# Designing an antibody Fv against a KTSC domain-containing protein

The target is a KTSC domain-containing protein from Flavobacteriaceae.

Target sequence: MEKYSNKRGNSPITYFQIENNRIIVQFKEGKSYTYSHLKAGRHHVEQMKTLARTGSGLCAYITQNVRFKYD

Starting Fv, with heavy chain (HC) and light chain (LC) each numbered sequentially: VH: QVQLVQSGAEVKKPGSSVKVSCKVSGGIFNFYILNWVRQAPGQGLEWMGRIILFNGNTNYAQKFQGRVTITADESTSTAYMELSSLRSEDTAVYYCARELIPGFEQIWGQGTMVTVSS VL: DIQMTQSPSSLSASVGDRVTITCQASQDISSYLNWYQHKPGKAPNLLISDATTLQTGVPSRFSGSGSGTHFTFTISSLQPEDIATYYCQHEDMGSSWTFGQGTKLEIK

Backbone model:
Amino acid sequence: MEKYSNKRGNSPITYFQIENNRIIVQFKEGKSYTYSHLKAGRHHVEQMKTLARTGSGLCAYITQNVRFKYD
Amino acid sequence: QVQLVQSGAEVKKPGSSVKVSCKVSGGIFNFYILNWVRQAPGQGLEWMGRIILFNGNTNYAQKFQGRVTITADESTSTAYMELSSLRSEDTAVYYCARELIPGFEQIWGQGTMVTVSS
Amino acid sequence: DIQMTQSPSSLSASVGDRVTITCQASQDISSYLNWYQHKPGKAPNLLISDATTLQTGVPSRFSGSGSGTHFTFTISSLQPEDIATYYCQHEDMGSSWTFGQGTKLEIK
Repeated sequence: MEKYSNKRGNSPITYFQIENNRIIVQFKEGKSYTYSHLKAGRHHVEQMKTLARTGSGLCAYITQNVRFKYD
Repeated sequence: QVQLVQSGAEVKKPGSSVKVSCKVSGGIFNFYILNWVRQAPGQGLEWMGRIILFNGNTNYAQKFQGRVTITADESTSTAYMELSSLRSEDTAVYYCARELIPGFEQIWGQGTMVTVSS
Repeated sequence: DIQMTQSPSSLSASVGDRVTITCQASQDISSYLNWYQHKPGKAPNLLISDATTLQTGVPSRFSGSGSGTHFTFTISSLQPEDIATYYCQHEDMGSSWTFGQGTKLEIK
């Protein structure tokens, strides 16, 4: 897993892992959620990969677009 | 165990304000959504608004826009709902409810009775 | 504004009966509908999320179905402890909640 930069300093996201068809996101209490192309949709997963690498806006994106769409 | 403990019952006069607190214990405060819901006697559940605790963003039901303010204090792990210009129809039990981001887990406070009477 | 309309407003049934409650949304809400149980003197309790997903610890006699604008909540065999008011609720992706008016369930 790669460390989430958390550039704004206020995100609960700690780590992420990018795979071809999914992204795995780890939150502060150690809980991890997997967002696959199948469940969350390709467009959302690819946007989440971009935000994860950027280190800003990933938690807000999840909350607004894919909150319940994890595996 | 995470718990939401709300402030005690209040009796208020019409035209005044009430501020109900909701303390989150036993968990990380910041990655949750906190909702406020009320129930007047003989009526159904009514959503008032919510705050996203990690960034402070709020959204209020149209009915309460301009009268309700939801805030949070991370240093005390406490959220607040303030309702102004109280009327008798604001007599209700007020609940806070926490939702885990991104999951479905919910924890509810015990409720706070607010009575508005002359 | 999305409105949620439950039917019936109240219901009386016997232990062991199959109970069905419906919820109609004023516009297409996909599957973003939850079901709650609310007993007097207690906080509301989430039973079903995303139209069909049973919450942890909720008995299997509870179920939900539907999508779009028409949703159904079912208790397959009513138990004495199921006396409550039941609400449907739309959640707009963490932005807002909208409750139906509720269905009061009593046992004969």

Every structure and outcome here comes from computational prediction, not from an assay.

## CDR-H1 and neighbouring loops

HC I33, in CDR-H1, grazes target T63 and R67. If HC I33H were the only difference from the starting design, would predicted binding remain the same?

No, it would decrease. The complex cannot be modelled reliably, perhaps because a polar ring fits poorly here. The starting design stays.

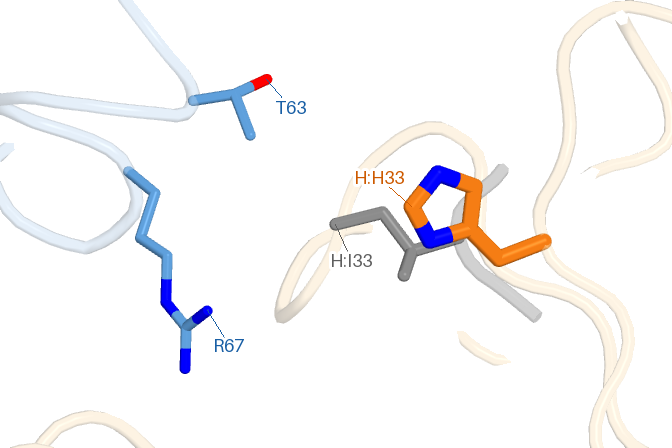
HC I33H near target T63 and R67, with the old side chain gray, the new one orange and target residues blue. Each close-up shows one of several predicted models, with close polar atoms joined by dashes; the discussion ignores those that don't recur across predictions.

HC F31 rests against target P12 and E29. HC F54, in CDR-H2, covers target P12 and C59 and hydrogen-bonds through its backbone to N10. LC Y32, in CDR-L1, meets target K69. Is the predicted effect of HC F31Y, HC F54D and LC Y32K enhancing, neutral or detrimental?

Detrimental, with no dependable structure, so all are dropped. Aspartate on a nonpolar patch and lysine beside lysine are both plausible causes.

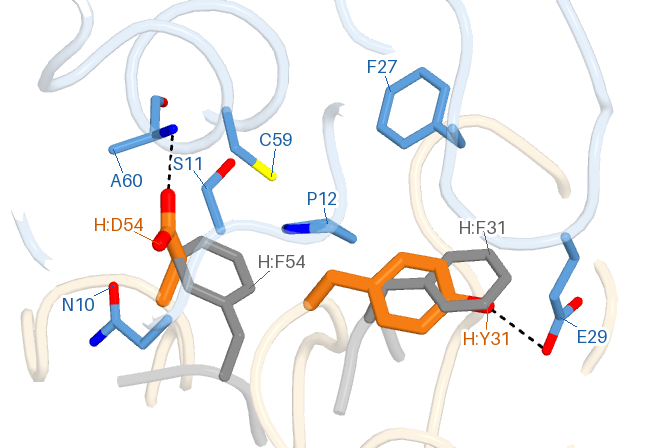
HC F54D and F31Y with target N10, P12, E29 and C59.

HC Y32 hydrogen-bonds to target E29, HC I52 brushes target T63, and the backbone of HC G103, in CDR-H3, bonds to target R67. What happens to predicted binding with HC Y32L, I52Y and G103F?

It deteriorates, and the binder's placement becomes uncertain. Leucine cannot supply tyrosine's hydrogen bond, and the added rings may crowd the interface. None is kept.

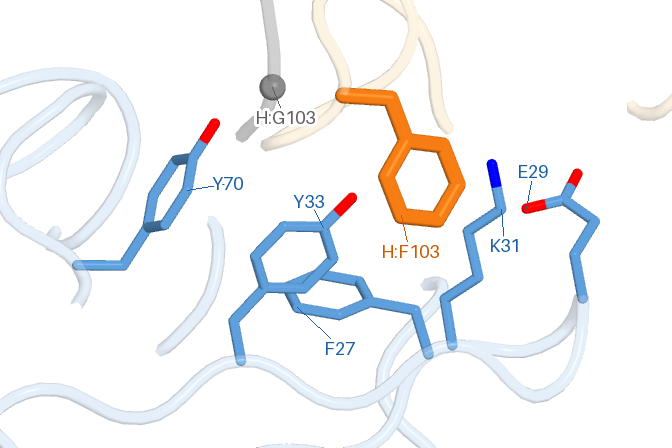
HC G103F with target F27, Y33 and Y70.

HC I28 lies against target K28 and E29, with a backbone bond to E29, while HC F54 covers target P12 and C59. Do HC I28M and F54Y strengthen or weaken the modelled complex?

They strengthen it, making this the best design so far. HC M28 keeps the old contacts. HC Y54 also leans on target N10 and hydrogen-bonds to the A60 backbone, while HC I101 gains contact with target C59 and R67. Either substitution could be responsible.

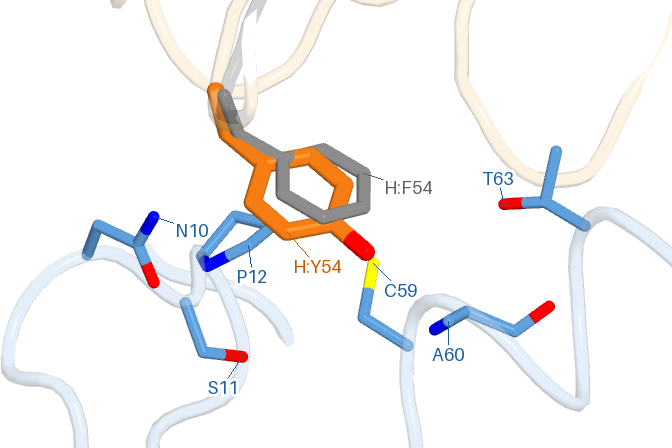
HC F54Y with target N10, P12, C59 and A60.

## CDR-H3 and its surroundings

HC F104 sits against target F68. Does HC F104R leave predicted binding better or worse than in the best design so far?

Better, and it is carried forward. Arginine still touches target F68, and HC I33 loses contact with target R67, so the contacts do not explain the gain. A cation–π attraction to the ring is one possibility.

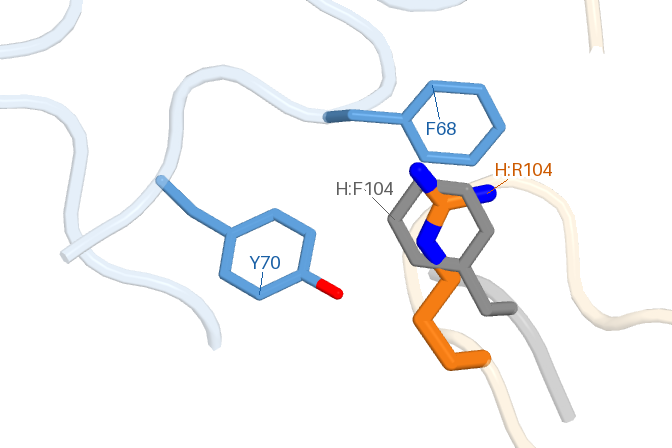
HC F104R with target F68 and Y70.

HC Y54 hydrogen-bonds to the target A60 backbone, while LC S31 has no consistent target contact. If HC Y54F and LC S31T were the only differences, would predicted binding remain the same?

Yes, roughly, so the best design so far stands. Phenylalanine trades that bond for packing against target A60, and LC T31 remains uninvolved. The ring seems to matter more than its hydroxyl.

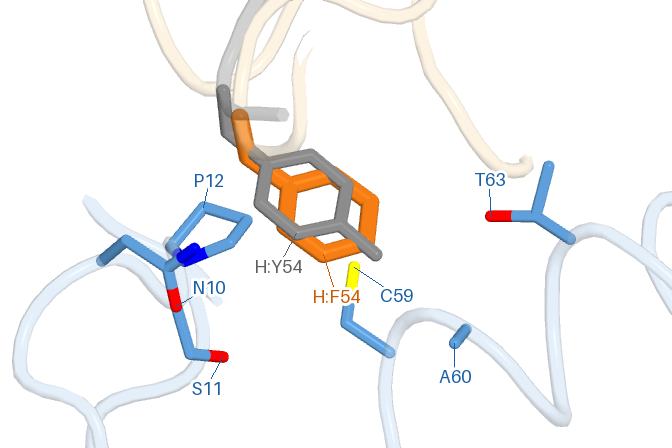
HC Y54F with target N10, P12, C59 and A60.

HC P102 nestles among target F27, Y33 and Y70, with a backbone bond to Y33. HC G103 now only skims target Y33, R67, F68 and Y70. Would you class HC P102L with G103F as enhancing, neutral or detrimental to predicted affinity?

Strongly detrimental, and both are discarded. No trustworthy arrangement emerges, possibly because this turn has little room for larger residues.

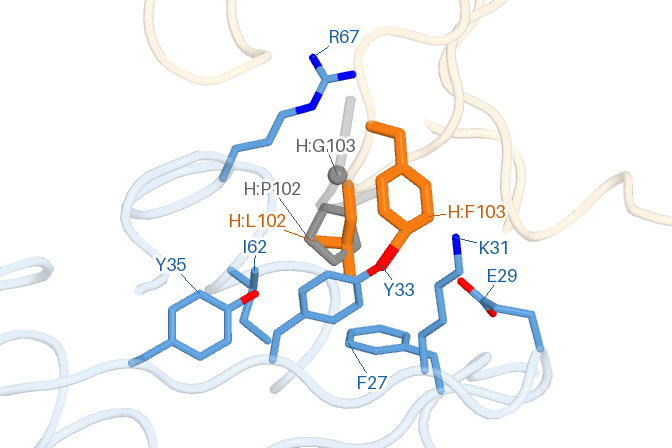
HC P102L and G103F with target F27, Y33 and R67.

What happens to predicted binding with HC P102L alone, replacing the proline among those same aromatic rings?

It deteriorates, so proline stays. Leucine touches target F27, Y33 and R67, the backbone bond moves to Y70, and HC E105 loses its salt bridge to target K31. Proline's compact, rigid ring probably suits this pocket better. The milder loss suggests that HC G103F added damage in the previous candidate.

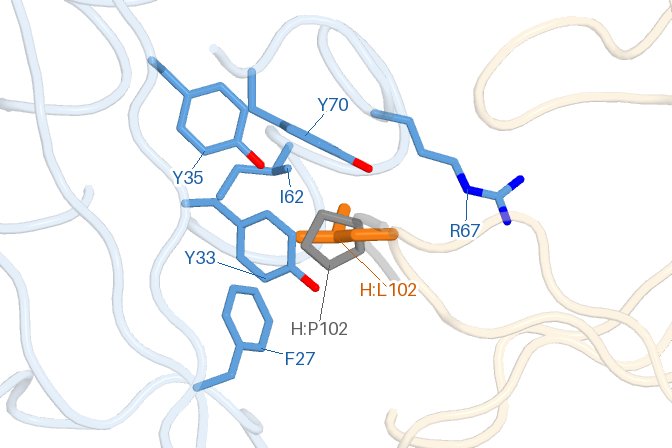
HC P102L with target F27, Y33, R67 and Y70.

HC L100 touches target K31 and bonds through its backbone to R67, just before HC P102 and G103 at the aromatic pocket. Do HC L100D, P102Y and G103D strengthen or weaken the modelled complex?

They weaken it greatly, leaving no credible structure, and are dropped. Despite the target's nearby positive charges, acidic groups and a bulky ring may disrupt the loop's fit.

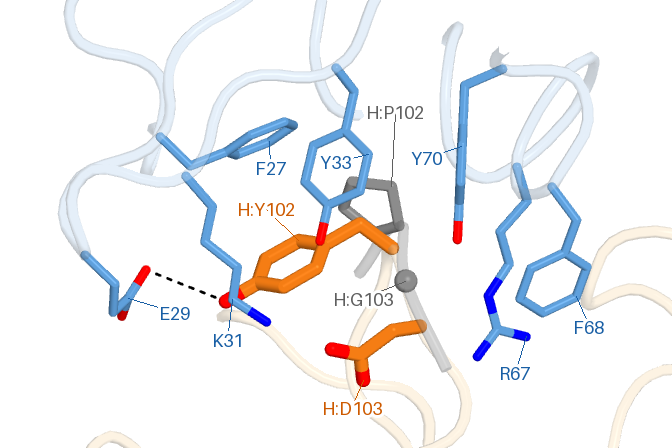
HC P102Y and G103D with target F27, Y33, R67 and Y70.

## Around target N10, E29 and R67

HC N55, in CDR-H2, lightly touches target N10, and LC Y32 now rests on target F68. Do HC N55L and LC Y32F leave predicted binding better or worse?

Worse, so neither is kept. HC L55 reaches target A60, but LC F32 loses steady contact, and the backbone bonds from HC Y54 to target N10 and HC I101 to target R67 disappear. These losses may outweigh the new packing.

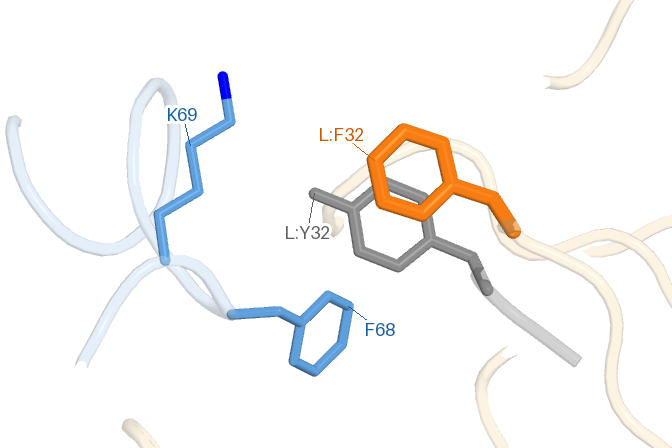
LC Y32F with target F68 and K69.

HC E99 forms a salt bridge with target R67, and HC P102 occupies the aromatic pocket. With HC E99G and P102W as the only differences, would predicted binding remain the same?

No, it would fall sharply, and both are rejected. Glycine makes no lasting contact, tryptophan touches target P12, F27 and Y33, and HC Y54 lets go of target N10 and P12. The large ring may be displacing CDR-H2, though its effect is not isolated.

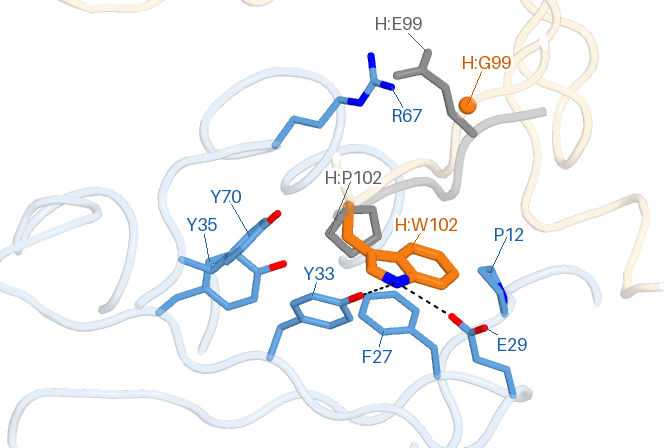
HC P102W and E99G with target P12, F27, Y33 and R67.

HC Y32 hydrogen-bonds to target E29, while HC L100 contacts target K31 and R67. Is the predicted effect of HC Y32P with L100I enhancing, neutral or detrimental?

Severely detrimental, with no reliable model of the complex, so neither stays. Proline removes the bonding hydroxyl, and both substitutions could distort their loops by restricting the backbone.

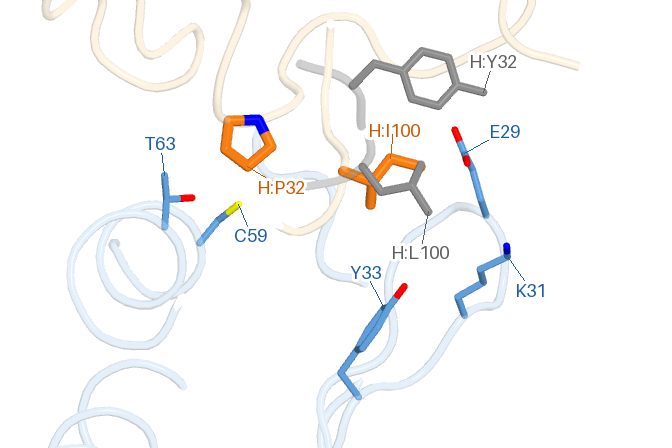
HC L100I and Y32P with target E29, K31 and Y33.

## Target P12 and the N65–K69 stretch

HC M28 contacts target K28 and E29, HC F31 covers target P12, F27 and E29, and HC E99 pairs with target R67. What happens to predicted binding with HC M28I, F31A and E99N?

It improves, and all are carried forward. HC I28 keeps the packing without the backbone bond, HC A31 just grazes target P12, and HC N99 just grazes target R67. Meanwhile HC I101 reaches target F27, and LC S95 hydrogen-bonds to target R67. The contacts do not clearly explain the gain, but the HC E99 salt bridge appears dispensable.

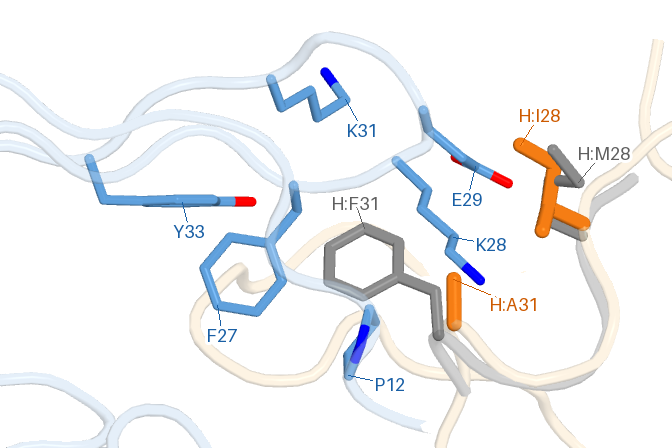
HC M28I and F31A with target P12, F27, K28 and E29.

HC Y54 bonds to the target A60 backbone, HC P102 sits among target F27, Y33 and Y70, and LC D92, in CDR-L3, brushes target F68. Do HC Y54F, HC P102L and LC D92E strengthen or weaken the modelled complex?

They weaken it and are dropped. HC F54 rests on target A60, and LC E92 skims target R67 and F68. HC L102 extends to target Y35, I62 and R67, but HC L100 loses its backbone bond to R67. HC P102L is the likeliest cause, since it also lost ground alone.

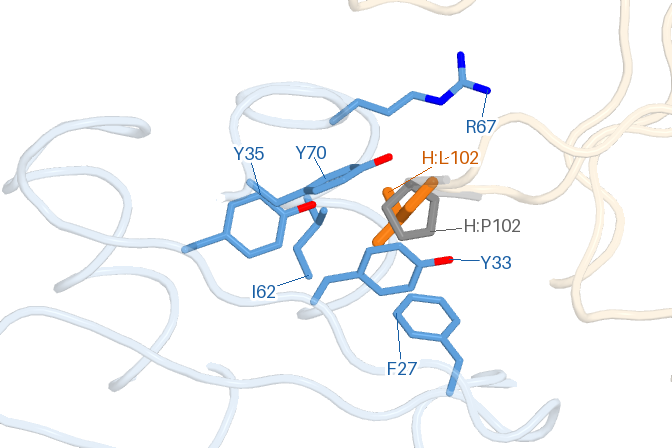
HC P102L with target F27, Y33, Y35, I62 and R67.

HC A31 scarcely reaches target P12, HC Y54 lies over target P12 and C59, and LC M93, in CDR-L3, touches target K69. Do HC A31L, HC Y54F and LC M93H leave predicted binding better or worse?

Better, and all are kept. HC L31 restores packing with target P12, F27 and E29, and HC F54 rests on target A60. LC H93 runs along target N65 to K69, hydrogen-bonding to the backbone of R67 and F68. Histidine's polar ring plausibly suits that exposed backbone, although leucine may share the credit.

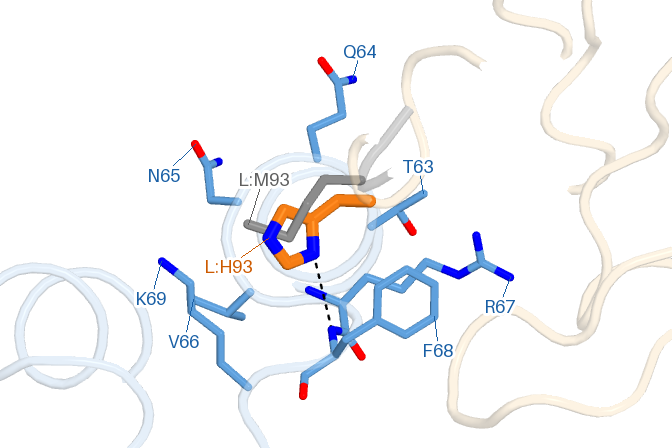
LC M93H with target N65, V66, R67, F68 and K69.

HC N30 hydrogen-bonds to the target N10 backbone, HC F54 covers target N10, P12, C59 and A60, and the HC L100 backbone bonds to target R67. With HC N30T, F54S and L100V as the only differences, would predicted binding remain the same?

No, it would drop steeply, so none is kept. HC V100 retains its bond, but HC T30 does not, and HC S54 keeps only its backbone bond to target N10. HC I101 also loses target C59 and R67. Uncovering the nonpolar patch probably contributes.

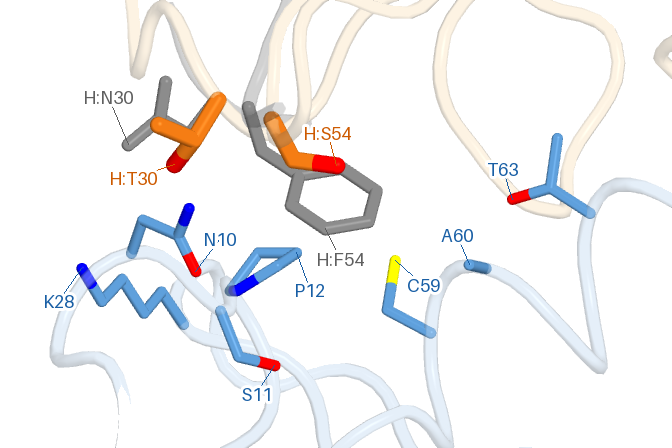
HC F54S and N30T with target N10, P12, C59 and A60.

## What the target wants from a binder

The best design overall carries HC F31L, E99N and F104R with LC M93H. It is predicted to bind far better than the start, with a confidently modelled interface.

Final sequence: VH: QVQLVQSGAEVKKPGSSVKVSCKVSGGIFNLYILNWVRQAPGQGLEWMGRIILFNGNTNYAQKFQGRVTITADESTSTAYMELSSLRSEDTAVYYCARNLIPGREQIWGQGTMVTVSS VL: DIQMTQSPSSLSASVGDRVTITCQASQDISSYLNWYQHKPGKAPNLLISDATTLQTGVPSRFSGSGSGTHFTFTISSLQPEDIATYYCQHEDHGSSWTFGQGTKLEIK

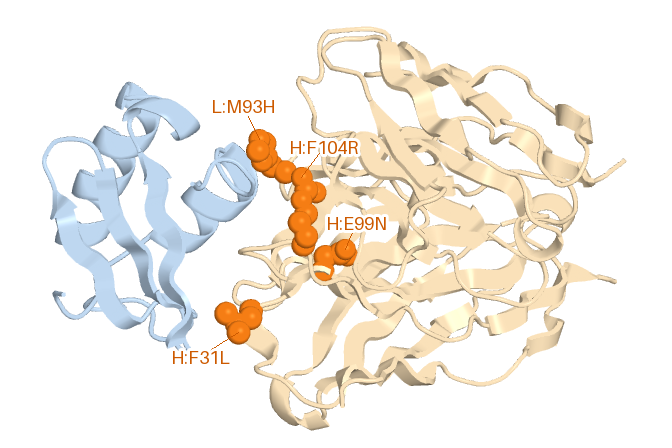
The whole final complex, with the target pale blue, the binder pale orange and side chains that differ from the start as orange spheres.

The predictions favor a compact CDR-H3 turn, with HC P102 against target F27 and Y33 and glycine at HC 103. Target R67 is the hub, taking backbone bonds from HC L100 and I101 and a salt bridge from LC E91. Beside it, the best model places LC H93 along the target backbone, and HC R104 and LC Y32 against target F68.

They also favor an aromatic ring, phenylalanine or tyrosine, at HC 54 over target P12, C59 and A60. Aliphatic HC I28, L31 and I33 provide further packing, and HC N30 bonds to target N10.

Avoid histidine at HC 33 and larger residues at HC 102 or 103. Small polar residues at HC 54 and replacements of HC Y32, HC L100 or LC Y32 also accompanied weaker predicted binding, though only in combination with other substitutions.